Our target was an N-acetylmuramoyl-L-alanine amidase from Paenibacillaceae, or possibly one domain of it. Enzymes of this kind cleave bacterial cell wall peptidoglycan. The site combined a strand, neighbouring loops and part of a helix.

The target sequence was: MKKQSGKRGAPMQIVGIILHHSICPCINGKGYDFFVTKDSTVLLSPERADPSFLHVCLEGDFSGGLPLKASQKEQLFVVQKLMGALSNRMGFNAGHIYPHTRTCPGEKFPWEELVISSPGGYH

The binder was a nanobody, which began as: QWQLVESGGGLVQAGGSLRLSCTASGRIPPYSPGGWYRQTAGNEREWVAFIYAGGDTEYADSVKGRFTISRDNAKNTVYLQMNSLKPEDTAVYYCAREDVSLSSGGIKTYWGQGTPVTVSS

Computed backbone of the complex, before any changes:
Amino acid sequence: MKKQSGKRGAPMQIVGIILHHSICPCINGKGYDFFVTKDSTVLLSPERADPSFLHVCLEGDFSGGLPLKASQKEQLFVVQKLMGALSNRMGFNAGHIYPHTRTCPGEKFPWEELVISSPGGYH
Amino acid sequence: QWQLVESGGGLVQAGGSLRLSCTASGRIPPYSPGGWYRQTAGNEREWVAFIYAGGDTEYADSVKGRFTISRDNAKNTVYLQMNSLKPEDTAVYYCAREDVSLSSGGIKTYWGQGTPVTVSS
Repeated sequence: MKKQSGKRGAPMQIVGIILHHSICPCINGKGYDFFVTKDSTVLLSPERADPSFLHVCLEGDFSGGLPLKASQKEQLFVVQKLMGALSNRMGFNAGHIYPHTRTCPGEKFPWEELVISSPGGYH
Repeated sequence: QWQLVESGGGLVQAGGSLRLSCTASGRIPPYSPGGWYRQTAGNEREWVAFIYAGGDTEYADSVKGRFTISRDNAKNTVYLQMNSLKPEDTAVYYCAREDVSLSSGGIKTYWGQGTPVTVSS
């Protein structure tokens, strides 16, 4: 039998980014593709865990929201750069960035801090 | 513009089942998180179940094991299968979809109009 048409949730290309923080107790057997350390070093996973999303994990706890520590601001700046580069390189909409769960990276996560100053914003 | 179209509610006897549907139209991306809250008269709206972009699901303790959330991304639709219904599940069920936006500090939530569910004893 050839390819089955009923396969759900497995697009042939990357459609967005899922954002995590490292205090999340559940990484559902999936790794992350990029890990942004507290000193803003980007570490790459040796193997992709998800065919549809790039997973970016921020080291630390972002549950408290604003104000961010200086190190957290630098981490978000790195994520902004990653969002721009990855969306352009892989052809997905830069605005397609999503939380992992209700508490990861946190209900108070300052999504506005990921906005890149340009015409149309994330659009 | 966008809209959430809800369906599937009604009257059912205790122990019965219902399936709620919530279809998003317009600009809400198909992988946007989605789920349900519910509300009884005189009470605050209670979070019930959510499915996230990566497929992870979360449930309120009161419904775990009885309710199952799922989605069909091609139809931009989220489903809530409600089994083993109890009179305590009687409520208006509100679909919610979340979209990351330029909004300050958070995710913008879009709400449906509500779907009444009545579970008779």

Numbering ran sequentially along each chain, without an antibody scheme. At the outset, the binder's CDR1 lay near target His96 and Tyr98, CDR2 extended along to target Arg102, and CDR3 rested on target Trp111. Every structure and every effect on binding was a computer's prediction about the interface, not a measurement.

We began with Tyr52Glu in CDR2. The binder's tyrosine lay against target His100, Thr101 and Arg102 and hydrogen bonded to the arginine's backbone. Compared with the starting design, the edit was predicted to be strongly deleterious. The binder could no longer be placed reliably, perhaps because a short, charged side chain could not cover the loop as the ring had.

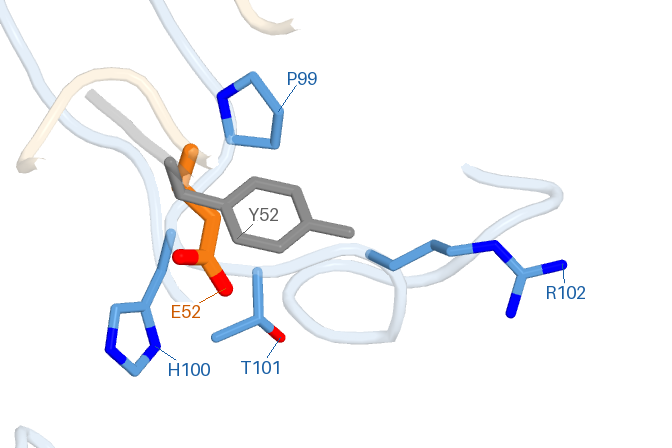
Tyr52Glu is shown beside target His100, Thr101 and Arg102, with the old side chain gray, the new one orange and target residues blue. Each close-up shows one of several predicted models, with close polar atoms joined by dashes; some don't hold up in repeat predictions, and the text doesn't count them.

The next variant combined Pro33Trp, Tyr52Phe and Ile107Phe. Binder Pro33 grazed target Tyr98 and Pro99, Tyr52 held the loop just described, and Ile107 leaned on target Trp111. Together the edits were predicted to be deleterious. The binder shifted, with Trp33 against target Tyr98, Phe107 on target Trp111, and its Leu102 newly reaching target Gly95, Ile97 and Leu114. Phe52 kept the packing but, lacking a hydroxyl, lost the hydrogen bond. That loss may have mattered, although no edit was isolated.

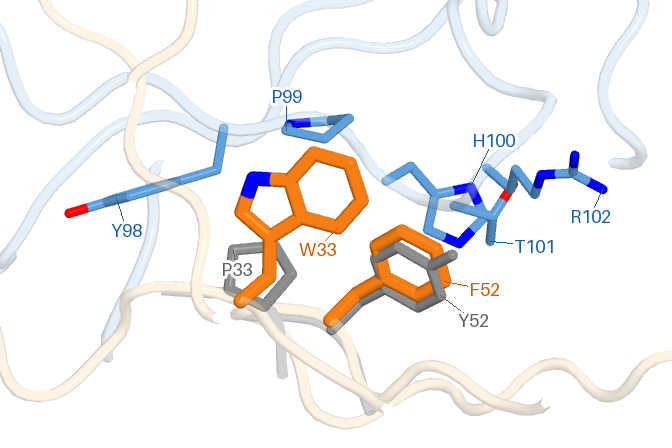
Tyr52Phe and Pro33Trp are shown with target Tyr98 through Arg102.

Ala53Pro changed a small CDR2 residue nestled against target Phe53 and Tyr98. It was predicted to be deleterious. Proline kept both partners, and binder Leu102 even gained contact with target Met83 and Leu114, so the contacts did not explain the result. Possibly proline's restricted backbone suited the turn poorly.

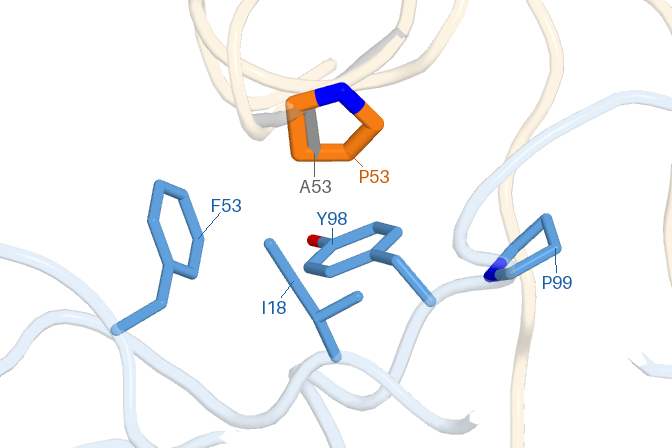
Ala53Pro is shown near target Ile18, Phe53 and Tyr98.

Then came Tyr31Val, Tyr52Gln and Ser103Lys. Binder Tyr31 sat among target Val15, Phe53 and Tyr98, Tyr52 covered its loop, and Ser103 brushed target Glu112. This combination was predicted to be strongly deleterious. In a shifted pose, Val31 retained only target Phe53, Gln52 retained only target Thr101, and Lys103 found no lasting partner. Removing both aromatic rings probably sacrificed too much packing.

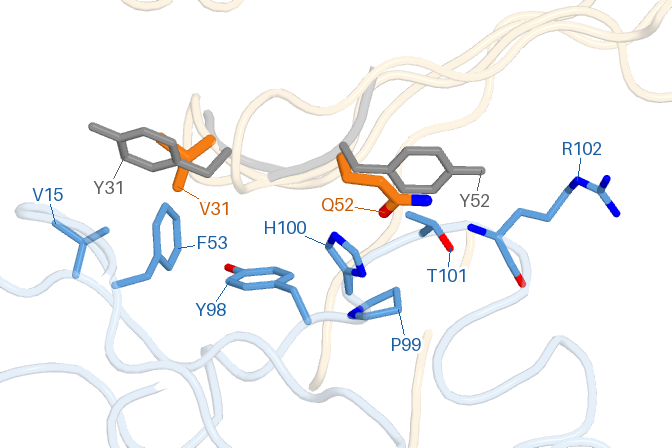
Tyr52Gln and Tyr31Val are shown with target Val15, Phe53 and Tyr98 through Arg102.

Tyr52Leu put an aliphatic side chain where the ring had met target His100, Thr101 and Arg102. The predicted effect was strongly deleterious. No dependable pose emerged, suggesting that hydrophobicity alone could not replace tyrosine's flat face, reach and hydroxyl.

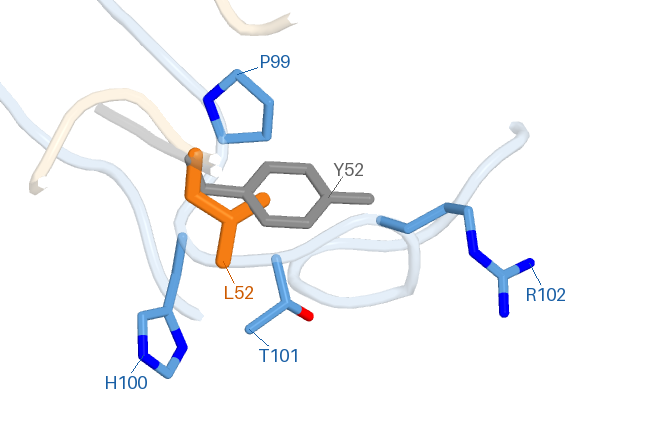
Tyr52Leu is shown beside target Pro99 through Arg102.

Another variant carried Tyr31Asp, Ala53Ile and Asp56Tyr. Binder Tyr31 and Ala53 shared target Phe53 and Tyr98, while Asp56 hydrogen bonded to target His100. These edits were predicted to be strongly deleterious, leaving the starting design as the running best. The binder's placement became uncertain. Charge in a hydrophobic patch, crowding or a lost hydrogen bond could each have contributed.

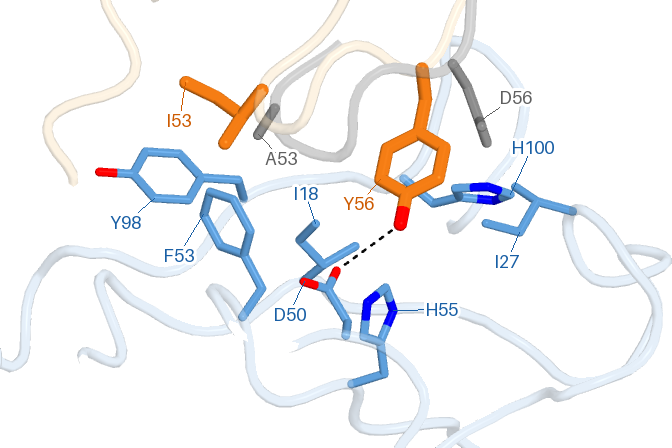
Asp56Tyr and Ala53Ile are shown near target Ile18, Phe53, Tyr98 and His100.

Val100Thr and Leu102Gly took us into CDR3, where Val100 rested on target Trp111 and Leu102 had no consistent partner. The pair was predicted to be beneficial and became the running best. Thr100 kept the tryptophan contact and added a hydrogen bond to the backbone of target Ile97. Gly102 remained unengaged, while binder Pro30 settled against target His96. Threonine plausibly helped by adding a hydroxyl to a valine-like shape, though glycine's share could not be separated.

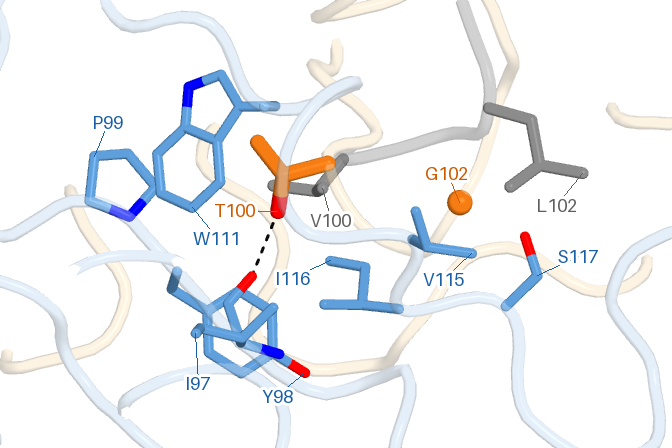
Val100Thr and Leu102Gly are shown near target Ile97, Trp111 and Val115.

On that background came Tyr31Met, Tyr52Asp and Ala53Val. Binder Tyr31 still met target Val15, Phe53 and Tyr98; Tyr52 now spanned target Pro99 through Arg102; and Ala53 touched target Ile18, Phe53 and Tyr98. The variant was predicted to be strongly deleterious. It gave no trustworthy pose, probably reflecting the loss of both tyrosines, though the bulkier valine might have contributed.

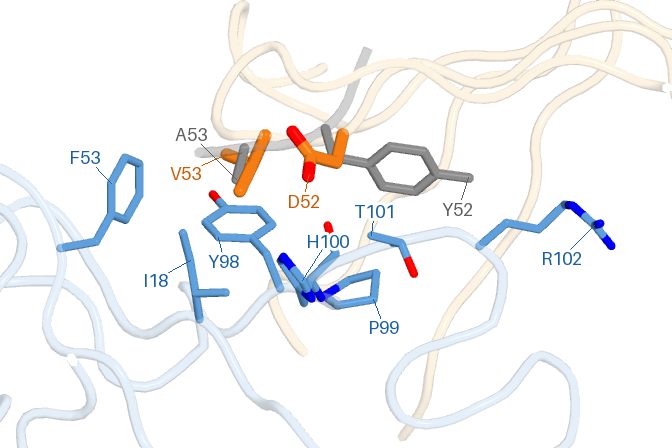
Ala53Val and Tyr52Asp are shown with target Ile18, Phe53 and Tyr98 through Arg102.

Tyr52Arg placed a long, positive side chain where tyrosine had lined target Pro99 through Arg102. Here the prediction was strongly deleterious, and the binder had no clear placement. Flexible arginine probably reproduced the ring's packing poorly, and it may also have been repelled by target Arg102.

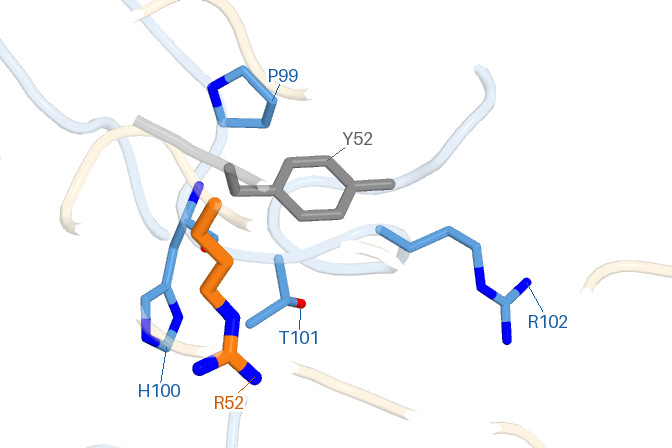
Tyr52Arg is shown beside target His100, Thr101 and Arg102.

Glu58Gln removed the charge from a CDR2 residue that formed a salt bridge with target Arg102. The edit was predicted to be beneficial and was carried forward. Gln58 lay against target Thr101 and hydrogen bonded to the backbone of target Arg102. An amide can donate a hydrogen bond, unlike a carboxylate, and this closer fit may have outweighed the ion pair.

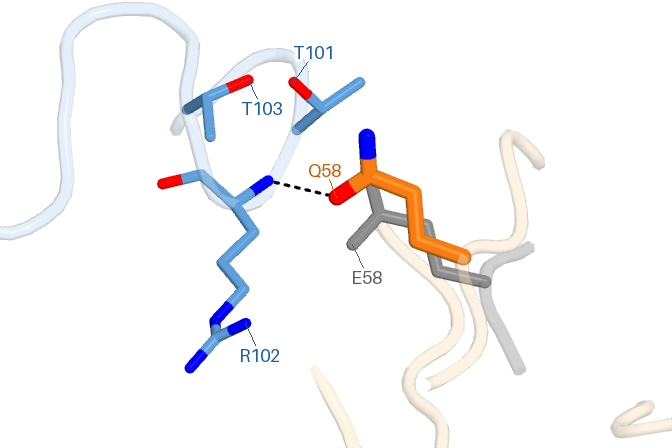
Glu58Gln is shown with target Thr101, Arg102 and Thr103.

Pro29Asn, Ser32Asn and Ser104Arg followed. In the running best, Pro29 rested on target Tyr98, Ser32 skimmed the same ring, and Ser104 had no stable contact. The set was predicted to be beneficial, and all three edits were kept. Asn29 hydrogen bonded to target Tyr98, Asn32 still only skimmed it, and Arg104 stayed free, while binder Pro30 lost its contact with target His96. The new bond was a plausible explanation, but Asn29 was never tested alone.

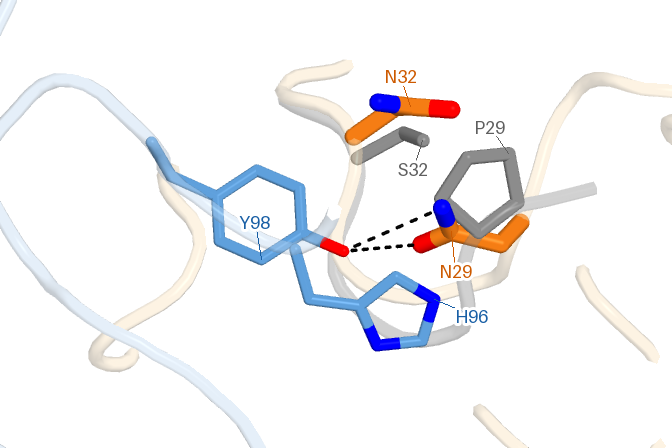
Pro29Asn and Ser32Asn are shown near target His96 and Tyr98.

Gly102Ser added a small side chain where CDR3 lightly brushed target Val115. It was predicted to be neutral, so glycine stayed. Serine made no lasting contact, which suggested that its hydroxyl had little to offer there.

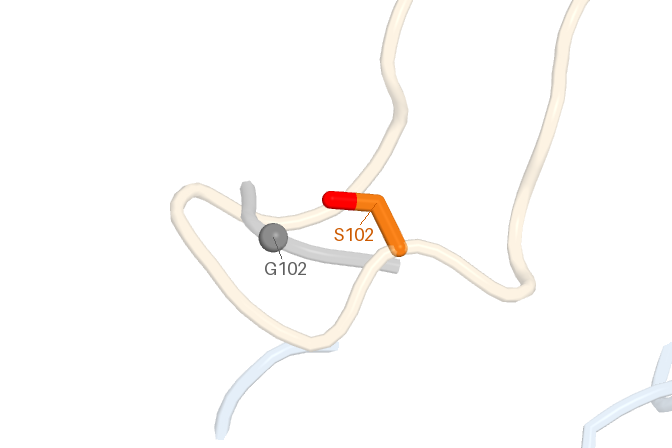
Gly102Ser is shown with no target residue close enough to be drawn.

Gly54Phe introduced a ring at a CDR2 position that just reached target Ile18 and Phe53. Its predicted effect was deleterious. Phe54 pressed against target Ile18, Asp50 and His55, so added contact did not account for the outcome. The ring may have shielded polar groups from water, or the turn may have needed glycine's flexibility.

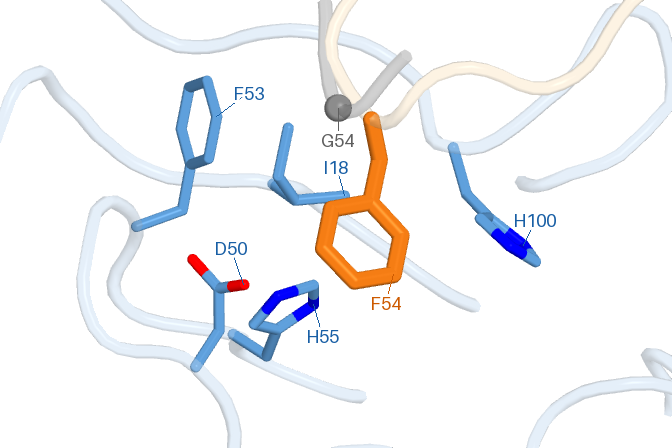
Gly54Phe is shown among target Ile18, Asp50, Phe53 and His55.

Asp99Arg, Ser101Asp and Ser103Leu changed CDR3 residues that had no consistent target contact. This variant was predicted to be beneficial and took over as the running best. Leu103 lay against target Ala94 and Gly95, Asp101 grazed target Gly95 and Leu114, and Arg99 remained without a target partner. Backbone-to-backbone hydrogen bonds also appeared, from binder Gly102 to target Gly95 and Ile116, and from binder Gly106 to target Trp111. The edits seemed jointly to have seated the loop so that its main chain could engage.

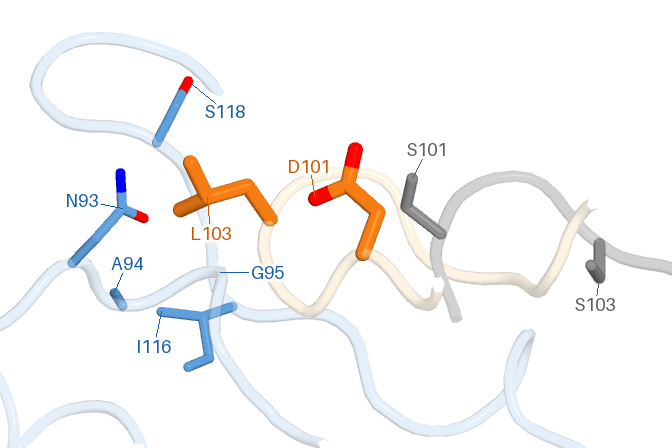
Ser103Leu and Ser101Asp are shown near target Ala94, Gly95 and Ile116, with the old binder laid onto the new pose.

Tyr31Trp enlarged the CDR1 ring that met target Val15, Phe53 and Tyr98. The edit was predicted to be neutral, and tyrosine was retained. Tryptophan kept the same partners, suggesting that either aromatic residue could cover this patch.

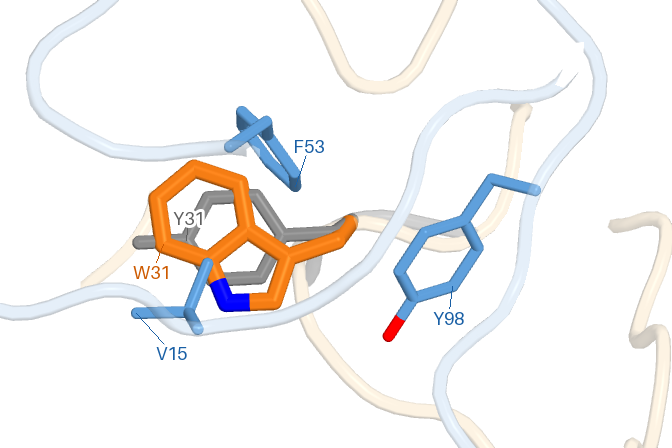
Tyr31Trp is shown with target Val15, Phe53 and Tyr98.

The overall best design thus carried Pro29Asn, Ser32Asn, Glu58Gln, Asp99Arg, Val100Thr, Ser101Asp, Leu102Gly, Ser103Leu and Ser104Arg. Relative to the start, these edits together were predicted to be strongly beneficial, and the interface was modelled with confidence.

Its sequence was: QWQLVESGGGLVQAGGSLRLSCTASGRINPYNPGGWYRQTAGNEREWVAFIYAGGDTQYADSVKGRFTISRDNAKNTVYLQMNSLKPEDTAVYYCARERTDGLRGGIKTYWGQGTPVTVSS

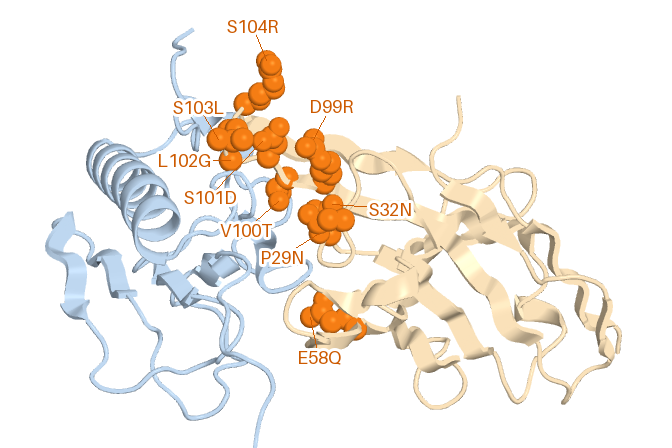
The whole complex is shown with the target pale blue, the binder pale orange and side chains that differ from the start as orange spheres.

So what did this target want from a binder? The predictions favored tyrosine at binder position 52, against the target's His100 to Arg102 loop, and tyrosine or tryptophan at 31, against target Val15, Phe53 and Tyr98. Around these, they favored designs with neutral hydrogen bonding side chains in Asn29, Gln58 and Thr100, and a CDR3 offering hydrophobic Leu103 and accessible backbone at Gly102 and Gly106. Binder Trp47, Asp56 and Ile107 kept their contacts with target Arg102, His100 and Trp111, respectively, though none was tested alone. The predictions argued against nonaromatic residues at binder position 52, proline at 53 and a bulky ring at 54, and against assuming that more contact meant a better design.